Nanobody design against a Frankia TusA family sulfurtransferase

The target was a TusA family sulfurtransferase from an unclassified Frankia, possibly one domain of a larger protein. The site was a mostly helical surface with an adjoining loop, mixing hydrophobic and charged side chains.

Target sequence: MTPSDAGTSAADHSGHDDRAAGHTDHTGHGAAWDGSQLTVDARGHRCPLPVIELARRIREVDVNADLQLWADDPAAAYDIPAWCRMRANTLVATRELASGGTAYLVRRCS

Starting nanobody (VHH): DVQLQASGGGSVQAGGSLRLSCVASQNISEIIAMGWYRQVPGSQRERVALIYLAGTDYAGSVEGRFTISRDNAKNSIYLQMNNLKPEDSAVYYCRAFGLDAYWGQGTQVTVSS

A model of the two together, with the target as the first chain:
């Protein structure tokens, strides 16, 4: 009862109080995929920088966990899948961001 | 640790051609991207051409005149430079991108009018 629902974690459960999480700070992607362990915003950078950042940051997530990479260089649509194949990681999904660019959900497989 | 050795620079009259080569000390098949940058004294190095996993990119000033290519069997990339202009004169550097970035030694290109 009660003290615990007093809401230190009112940010809470499956509910995601966007504002409390702070992760909506100009990212605008709270709707992309809530389950990723890490979101990396590489918009504004030309290839190969988004893929380099993906390669660096994928080591920060657990094996079988997901990283979300945001990029707006059109070449990323080809380069990110190629990188995933080279490293035997999985490109799980892509999604257009309302704020511009594309989100790429990448699962670390090893 | 990747060491890069650039070569092929030289002097040429405007309108001429040169081909730069860059040999990596290790297998480049796991490198994310490689490319060429150039620098004139007093300026920042500027990107000239990149070759990455699924494509290439060129500076606007060289597009249509320069072609980057990769030969994994020789651990090399190349820059074919055609229709050279005096403003192409610079020291050209090879660069490789993996988890870290690496520079090669420069090779001088001089285009006389």
């Amino acid at each position: 009862m009660t003290p615990s629902d007093a809401g230190t974690s009112a940010a809470d459960h499956s509910g995601h109080d966007d504002r409390a999480a702070g992760h909506t700070d100009h990212t605008g992607h709270g709707a992309a995929w809530d389950g990723s362990q890490l979101t990396v915003d590489a918009r504004g950078h030309r290839c190969p920088l988004p893929v380099i950042e993906l390669a660096r940051r994928i080591r920060e997530v657990d094996v079988n966990a997901d990283l979300q990479l945001w990029a707006d260089d059109p070449a990323a649509a080809y380069d990110i899948p190629a990188w995933c194949r080279m490293r035997a990681n999985t490109l799980v999904a892509t999604r257009e961001l309302a704020s511009g660019g594309t989100a790429y959900l990448v699962r670390r497989c090893s | 640790d990747v060491q890069l050795q650039a070569s092929g620079g030289g002097s040429v009259q405007a309108g001429g051609s040169l081909r730069l080569s860059c040999v990596a000390s290790q297998n480049i098949s796991e490198i994310i991207a490689m490319g060429w940058y150039r620098q004139v004294p007093g300026s920042q190095r500027e990107r000239v051409a990149l070759i990455y996993l699924a494509g290439t990119d060129y500076a606007g000033s060289v597009e249509g005149r320069f072609t980057i290519s990769r030969d994994n069997a020789k651990n090399s990339i190349y820059l074919q430079m055609n229709n050279l202009k005096p403003e192409d004169s610079a020291v050209y550097y090879c660069r490789a991108f993996g988890l870290d970035a690496y520079w090669g030694q420069g090779t001088q290109v001089t285009v006389s009018s």

Residues are numbered sequentially along each chain, not by an antibody scheme. All structures and effects on binding were computed, so they are plausible estimates rather than measurements.

In the starting model, the nanobody's CDR1 and CDR3 lay against the target's Pro48 to Arg56 stretch, with CDR1 also reaching Trp83. CDR2 spanned the target's loop at Arg46 and Cys47 and the helix from Ala75 to Trp83. Each round edited the reference, meaning the best nanobody so far, and was compared with it.

Round 1. Leu53His changed a CDR2 leucine that rested on the target's Ala82 and Trp83 and hydrogen bonded through its backbone to Asp79. The variant ranked far worse and was dropped. It had no reliable pose, but a polar imidazole was probably a poor substitute for leucine on this hydrophobic patch.

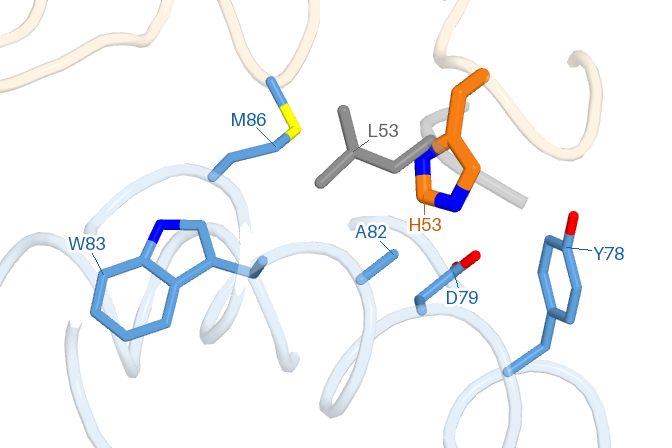
Leu53His near the target's Asp79, Ala82 and Trp83, with the old side chain in gray, the new one in orange and target residues in blue. The close-ups each come from a single predicted structure, whose polar contacts are dashed; the text goes by what most predictions agree on, which may be fewer bonds.

Round 2. Leu99Met altered CDR3, where the leucine touched the target's Ala55 and made a backbone hydrogen bond to Arg56. The edit was predicted to diminish binding, and leucine stayed. The model could not place the variant with confidence. Methionine is also hydrophobic, so its more flexible, unbranched shape may have been the drawback.

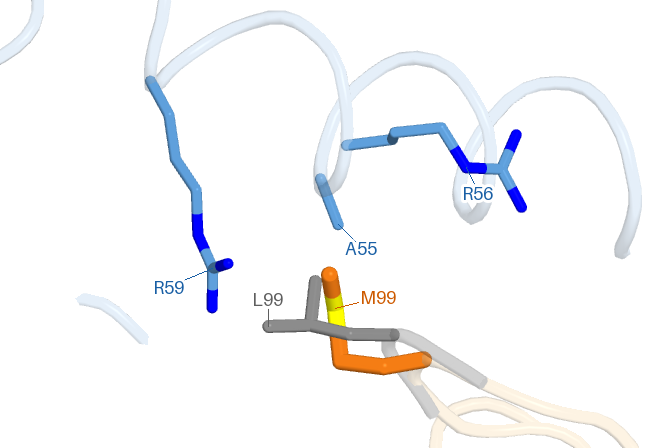
Leu99Met beside the target's Ala55, Arg56 and Arg59.

Round 3. Leu53Thr returned to the CDR2 leucine lying on the target's Ala82 and Trp83. It was predicted to destabilize the complex greatly and was not kept. The binding mode was again uncertain. Threonine is shorter than histidine but likewise polar, which suggested that the patch needed a sizeable nonpolar partner.

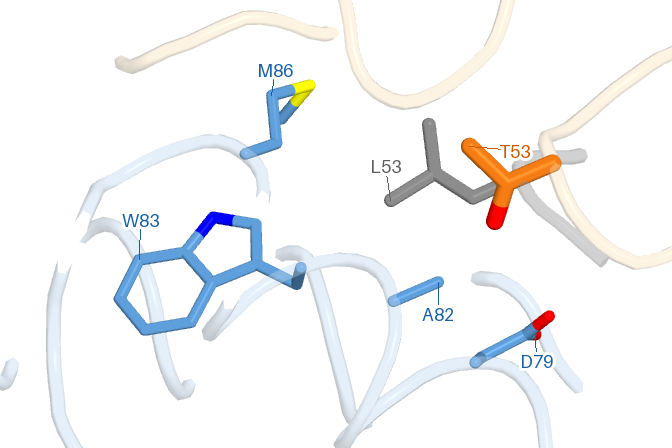
Leu53Thr with the target's Asp79, Ala82, Trp83 and Met86.

Round 4. Ile32Val + Ala33Lys changed neighbors in CDR1. The isoleucine contacted the target's Val51, Ile52 and Trp83, and the alanine sat against its Pro48. The pair ranked far worse and was discarded, with no dependable pose. Valine may have underfilled the hydrophobic surface, or lysine may have forced bulk and charge into a tight space; the two could not be separated.

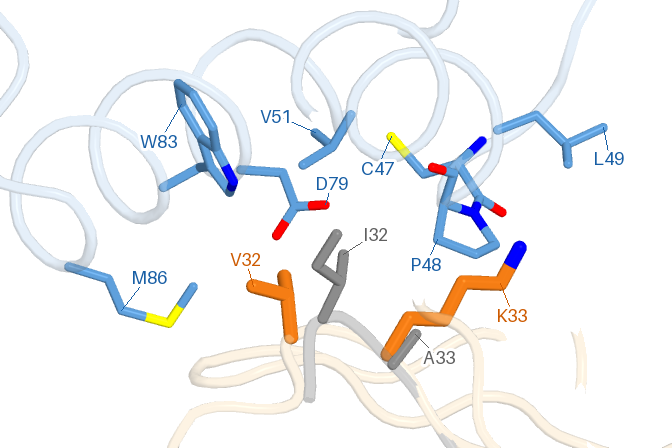
Ile32Val + Ala33Lys, laid onto the reference pose, near the target's Pro48, Val51 and Trp83.

Round 5. Phe97Val replaced the CDR3 ring that covered the target's Pro48 and Ile52. Binding was predicted to diminish, so the reference stood. No convincing pose emerged, though valine was plausibly too short to span both residues.

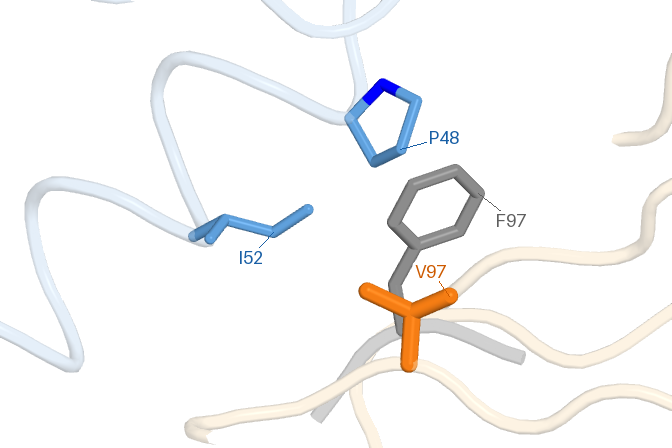
Phe97Val next to the target's Pro48 and Ile52.

Round 6. Leu50Met edited a CDR2 residue in contact with the target's Pro48. It was predicted to stabilize the complex and became the reference. Methionine kept the proline contact while the surroundings shifted. The nanobody's Tyr52 left the target's Ala75, met Pro48 and hydrogen bonded to the Cys47 backbone. The nanobody's Leu99 settled against the target's Arg56, and its Leu53 lost the backbone bond to Asp79. A flexible side chain may have let the interface seat more comfortably.

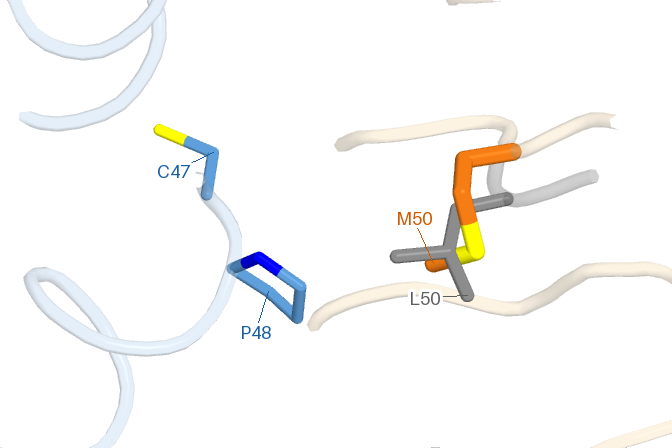
Leu50Met by the target's Cys47 and Pro48.

Round 7. Leu99Arg swapped the CDR3 leucine, now lying against both Ala55 and Arg56 of the target, for a long cation. A large loss of binding was predicted, and the edit was set aside. The pose was unresolved, but repulsion from the target's Arg56 and Arg59 could have compounded the loss of leucine's fit.

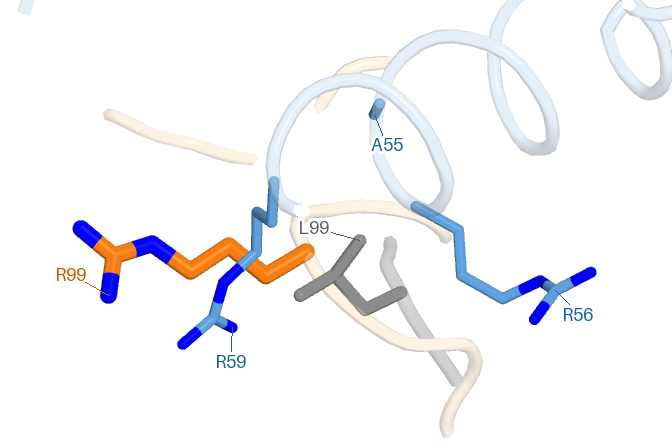
Leu99Arg facing the target's Ala55, Arg56 and Arg59.

Round 8. Phe97Val was tried on the Met50 reference, where the ring still lay over the target's Pro48 and Ile52. It ranked worse here too, and phenylalanine remained. This time the model showed valine reaching Ile52 but not Pro48. The nanobody's framework Arg47 also lost its hydrogen bond to the target's Cys47 backbone, and its Tyr52 came away from Asp79. Covering the proline appeared to help anchor that region.

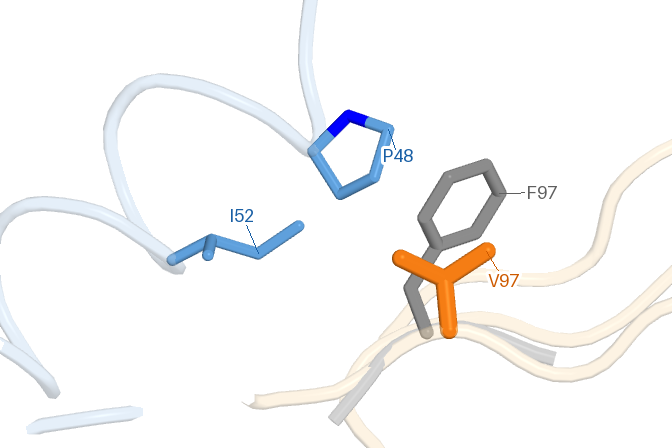
Phe97Val with the target's Pro48 and Ile52.

Round 9. Ile31Phe + Phe97Tyr combined a CDR1 position that had no consistent target contact with the CDR3 ring on the target's Pro48 and Ile52. Together they were predicted to boost binding, and both were carried forward. Tyr97 preserved the ring's contacts, Phe31 made no lasting contact, and the nanobody's Arg47 now leaned on the target's Arg46. The result fitted a preference for an aromatic at position 97, but neither edit could be credited alone.

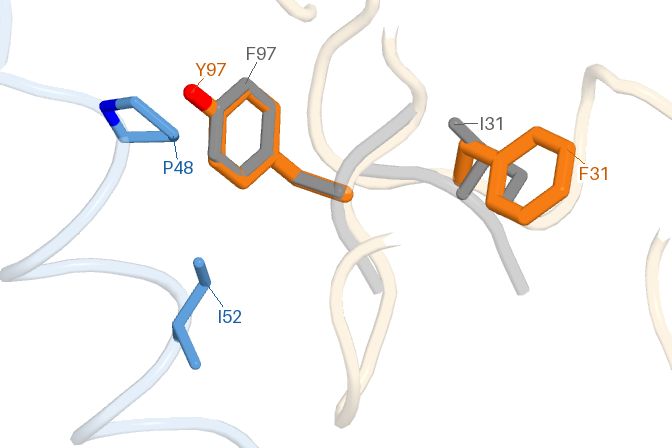
Ile31Phe + Phe97Tyr, with the earlier nanobody laid onto the new pose, showing the target's Pro48 and Ile52.

Round 10. Ala33Val + Thr56Ile enlarged the CDR1 alanine on the target's Pro48 and changed a CDR2 threonine with no regular target contact. The variant ranked far worse, lacked a trustworthy pose and was dropped. As in round 4, a larger residue at position 33 might have crowded the proline, although a second edit was present both times.

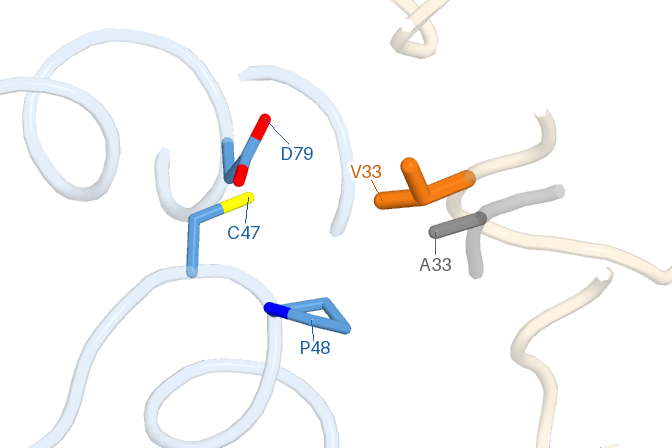
Ala33Val near the target's Cys47, Pro48 and Asp79.

Round 11. Met50Leu restored the original CDR2 residue where methionine by now only grazed the target's Pro48. The reversion was predicted to destabilize the complex substantially, so methionine was retained. Leucine made fuller contact with the proline, while the nanobody's Arg47 lost its packing against the target's Arg46. The contacts hardly explained so large an effect, but the direction agreed with round 6.

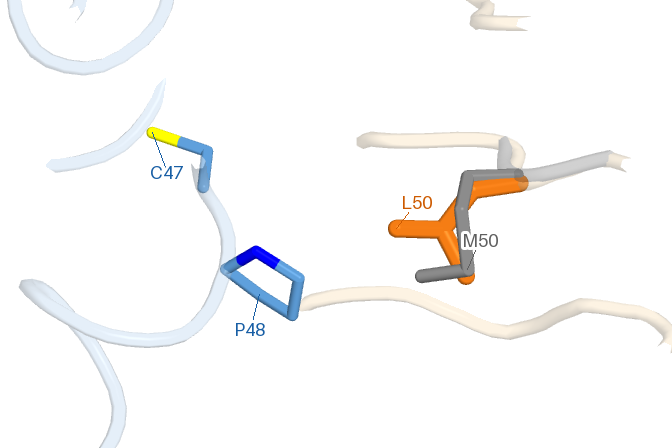
Met50Leu, with the earlier nanobody laid onto the new pose, beside the target's Cys47 and Pro48.

Round 12. Gly55Leu + Asp57Thr altered a CDR2 glycine that brushed the target's Asp79 and an aspartate that formed a salt bridge with its Arg46. Predicted binding diminished sharply, and neither edit was kept. The variant could not be placed reliably. Threonine removed the charge needed for the salt bridge, and leucine may have strained a turn suited to glycine; either could have contributed.

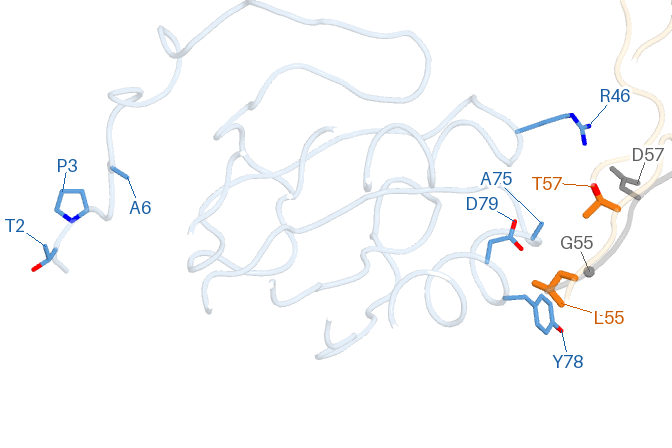
Gly55Leu + Asp57Thr with the target's Arg46, Ala75, Tyr78 and Asp79.

Round 13. Thr56Ser + Leu99Glu changed the CDR2 threonine, still without a steady partner, and the CDR3 leucine on the target's Ala55 and Arg56. This combination ranked far worse and left the reference unchanged. Ser56 stayed clear of the target. Glu99 formed a salt bridge with the target's Arg59 but gave up leucine's packing and backbone hydrogen bond, while the nanobody's Ile32 picked up contact with Trp83. An exposed ion pair probably could not repay the lost packing, though a cost from the serine was not excluded.

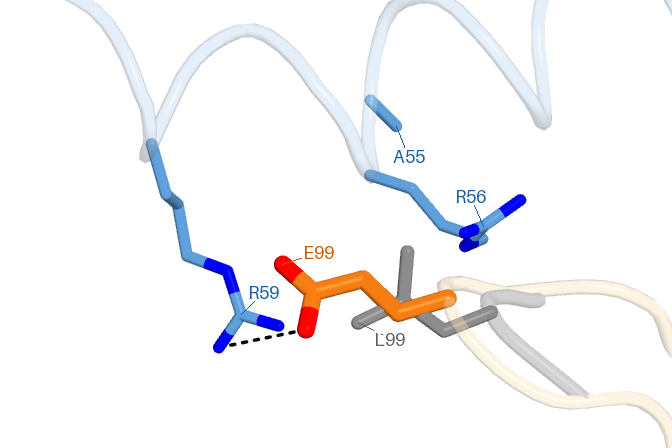
Leu99Glu among the target's Ala55, Arg56 and Arg59.

Round 14. Gly55Tyr put a ring on the CDR2 glycine at the edge of the target's Asp79. It was predicted to destabilize the complex and was not adopted. The tyrosine did pack against the target's Ala75 and Tyr78, so added contact was not enough. Glycine's backbone freedom may have mattered more, which would also fit round 12.

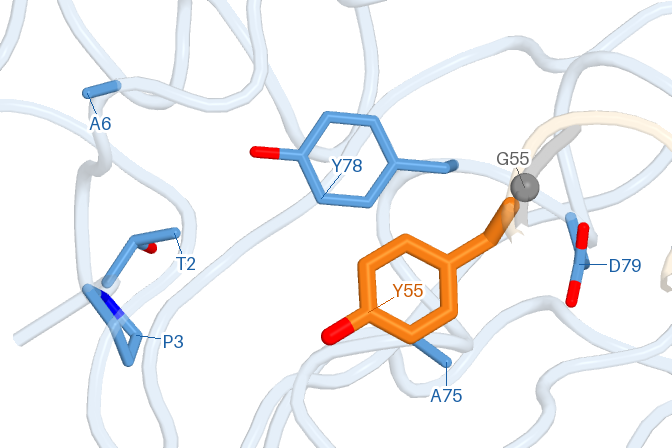
Gly55Tyr near the target's Ala75, Tyr78 and Asp79.

Round 15. Leu53Arg + Ala54Ile changed adjacent CDR2 residues. The leucine lay on the target's Ala82, Trp83 and Met86, and the alanine touched Tyr78 and hydrogen bonded through its backbone to Asp79. The pair was predicted to diminish binding severely and was discarded. No credible pose was found. A charge on the hydrophobic patch would fit the earlier losses at position 53, but isoleucine may also have crowded the target's Tyr78.

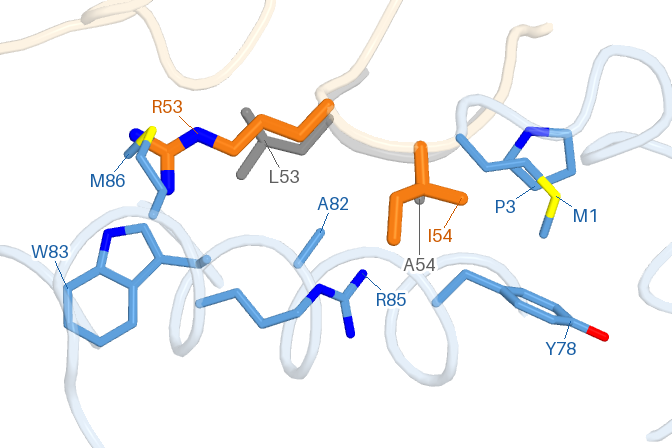
Leu53Arg + Ala54Ile, laid onto the reference pose, near the target's Tyr78, Ala82, Trp83 and Met86.

Round 16. Tyr52Arg replaced a CDR2 tyrosine that touched the target's Cys47, Pro48 and Asp79 and hydrogen bonded to the Cys47 backbone. This edit was predicted to boost binding greatly, and it gave the new reference. Arginine gave up that hydrogen bond and the proline contact, but still lay along Cys47 and Asp79 and formed a salt bridge with the aspartate. The nanobody's Ile32 also engaged the target's Trp83. Pairing a carboxylate within the interface while preserving packing was the likely benefit.

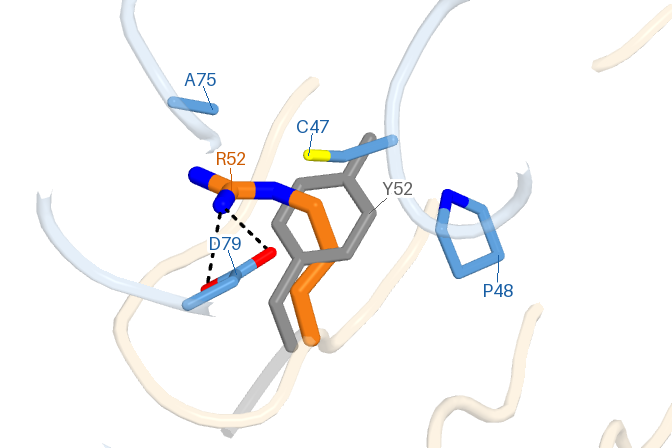
Tyr52Arg with the target's Cys47, Pro48, Ala75 and Asp79.

Round 17. Glu30Trp + Ile32Tyr enlarged CDR1 at a glutamate that skimmed the target's Arg87 and at the isoleucine on its Val51, Ile52 and Trp83. The variant ranked worse, and the reference held. Trp30 remained peripheral. Tyr32 kept Val51 and Trp83, reached Ala55 and Met86 and hydrogen bonded to Arg87, but lost the target's Ile52. The nanobody's Arg52 also slipped off the target's Cys47. The larger ring may have disturbed the central fit, although the effect of the tryptophan was not isolated.

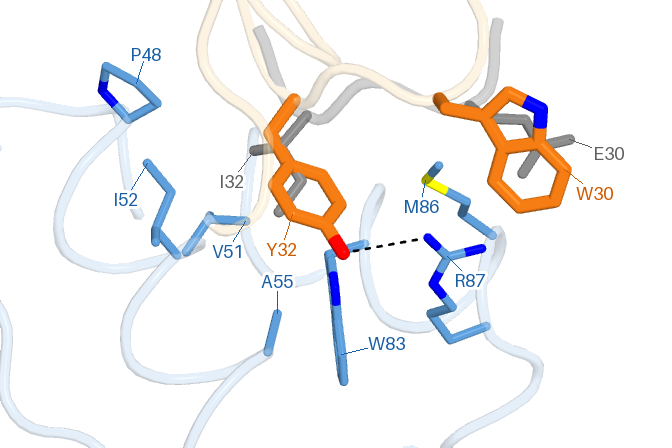
Glu30Trp + Ile32Tyr near the target's Val51, Ile52, Trp83, Met86 and Arg87.

Round 18. Leu99Ile moved the branch point of the CDR3 side chain resting on the target's Ala55 and Arg56. It ranked about the same, so leucine stayed. Isoleucine made the same contacts, suggesting that either branched hydrophobe of this size suited the position.

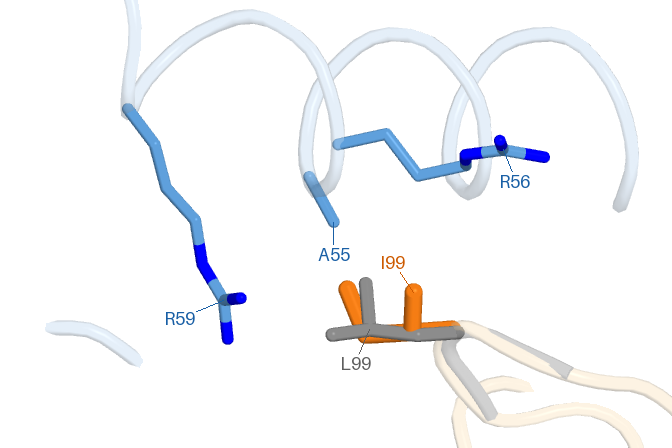
Leu99Ile, with the earlier nanobody laid onto the new pose, beside the target's Ala55, Arg56 and Arg59.

The best design was the reference from round 16, carrying Ile31Phe + Leu50Met + Tyr52Arg + Phe97Tyr. It ranked far better than the starting nanobody, and its interface was predicted with confidence.

Final sequence: DVQLQASGGGSVQAGGSLRLSCVASQNISEFIAMGWYRQVPGSQRERVAMIRLAGTDYAGSVEGRFTISRDNAKNSIYLQMNNLKPEDSAVYYCRAYGLDAYWGQGTQVTVSS

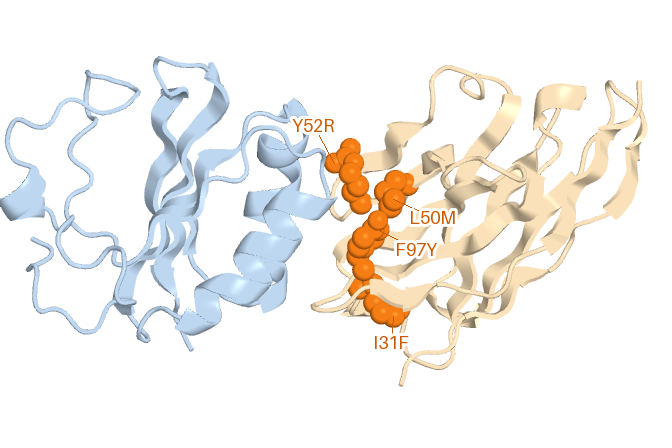
The final complex, with the target in pale blue, the nanobody in pale orange and side chains that differ from the start as orange spheres.

The predictions favored a closely fitted hydrophobic interface with a well-placed positive charge, Arg52 of the nanobody, opposite the target's Asp79. They favored an aromatic at nanobody position 97 over the target's Pro48 and Ile52, leucine at 53 on Ala82 and Trp83, and leucine or isoleucine at 99 on Ala55 and Arg56. Methionine was preferred to leucine at 50 despite little direct contact. The nanobody's Ile32 on the target's Val51, Ile52 and Trp83, its Ala33 on Pro48 and its Ala54 on Tyr78 also carried the interface, though they were only edited in pairs. Its framework Arg47, never edited, held the target's Cys47 backbone.

The predictions argued against polar residues at nanobody position 53, shrinking 97, adding bulk at Gly55, and methionine or arginine at 99. With less certainty, they also disfavored glutamate at 99 and larger residues at 32 and 33. New contacts were no guarantee of better predicted binding, particularly when they displaced existing packing.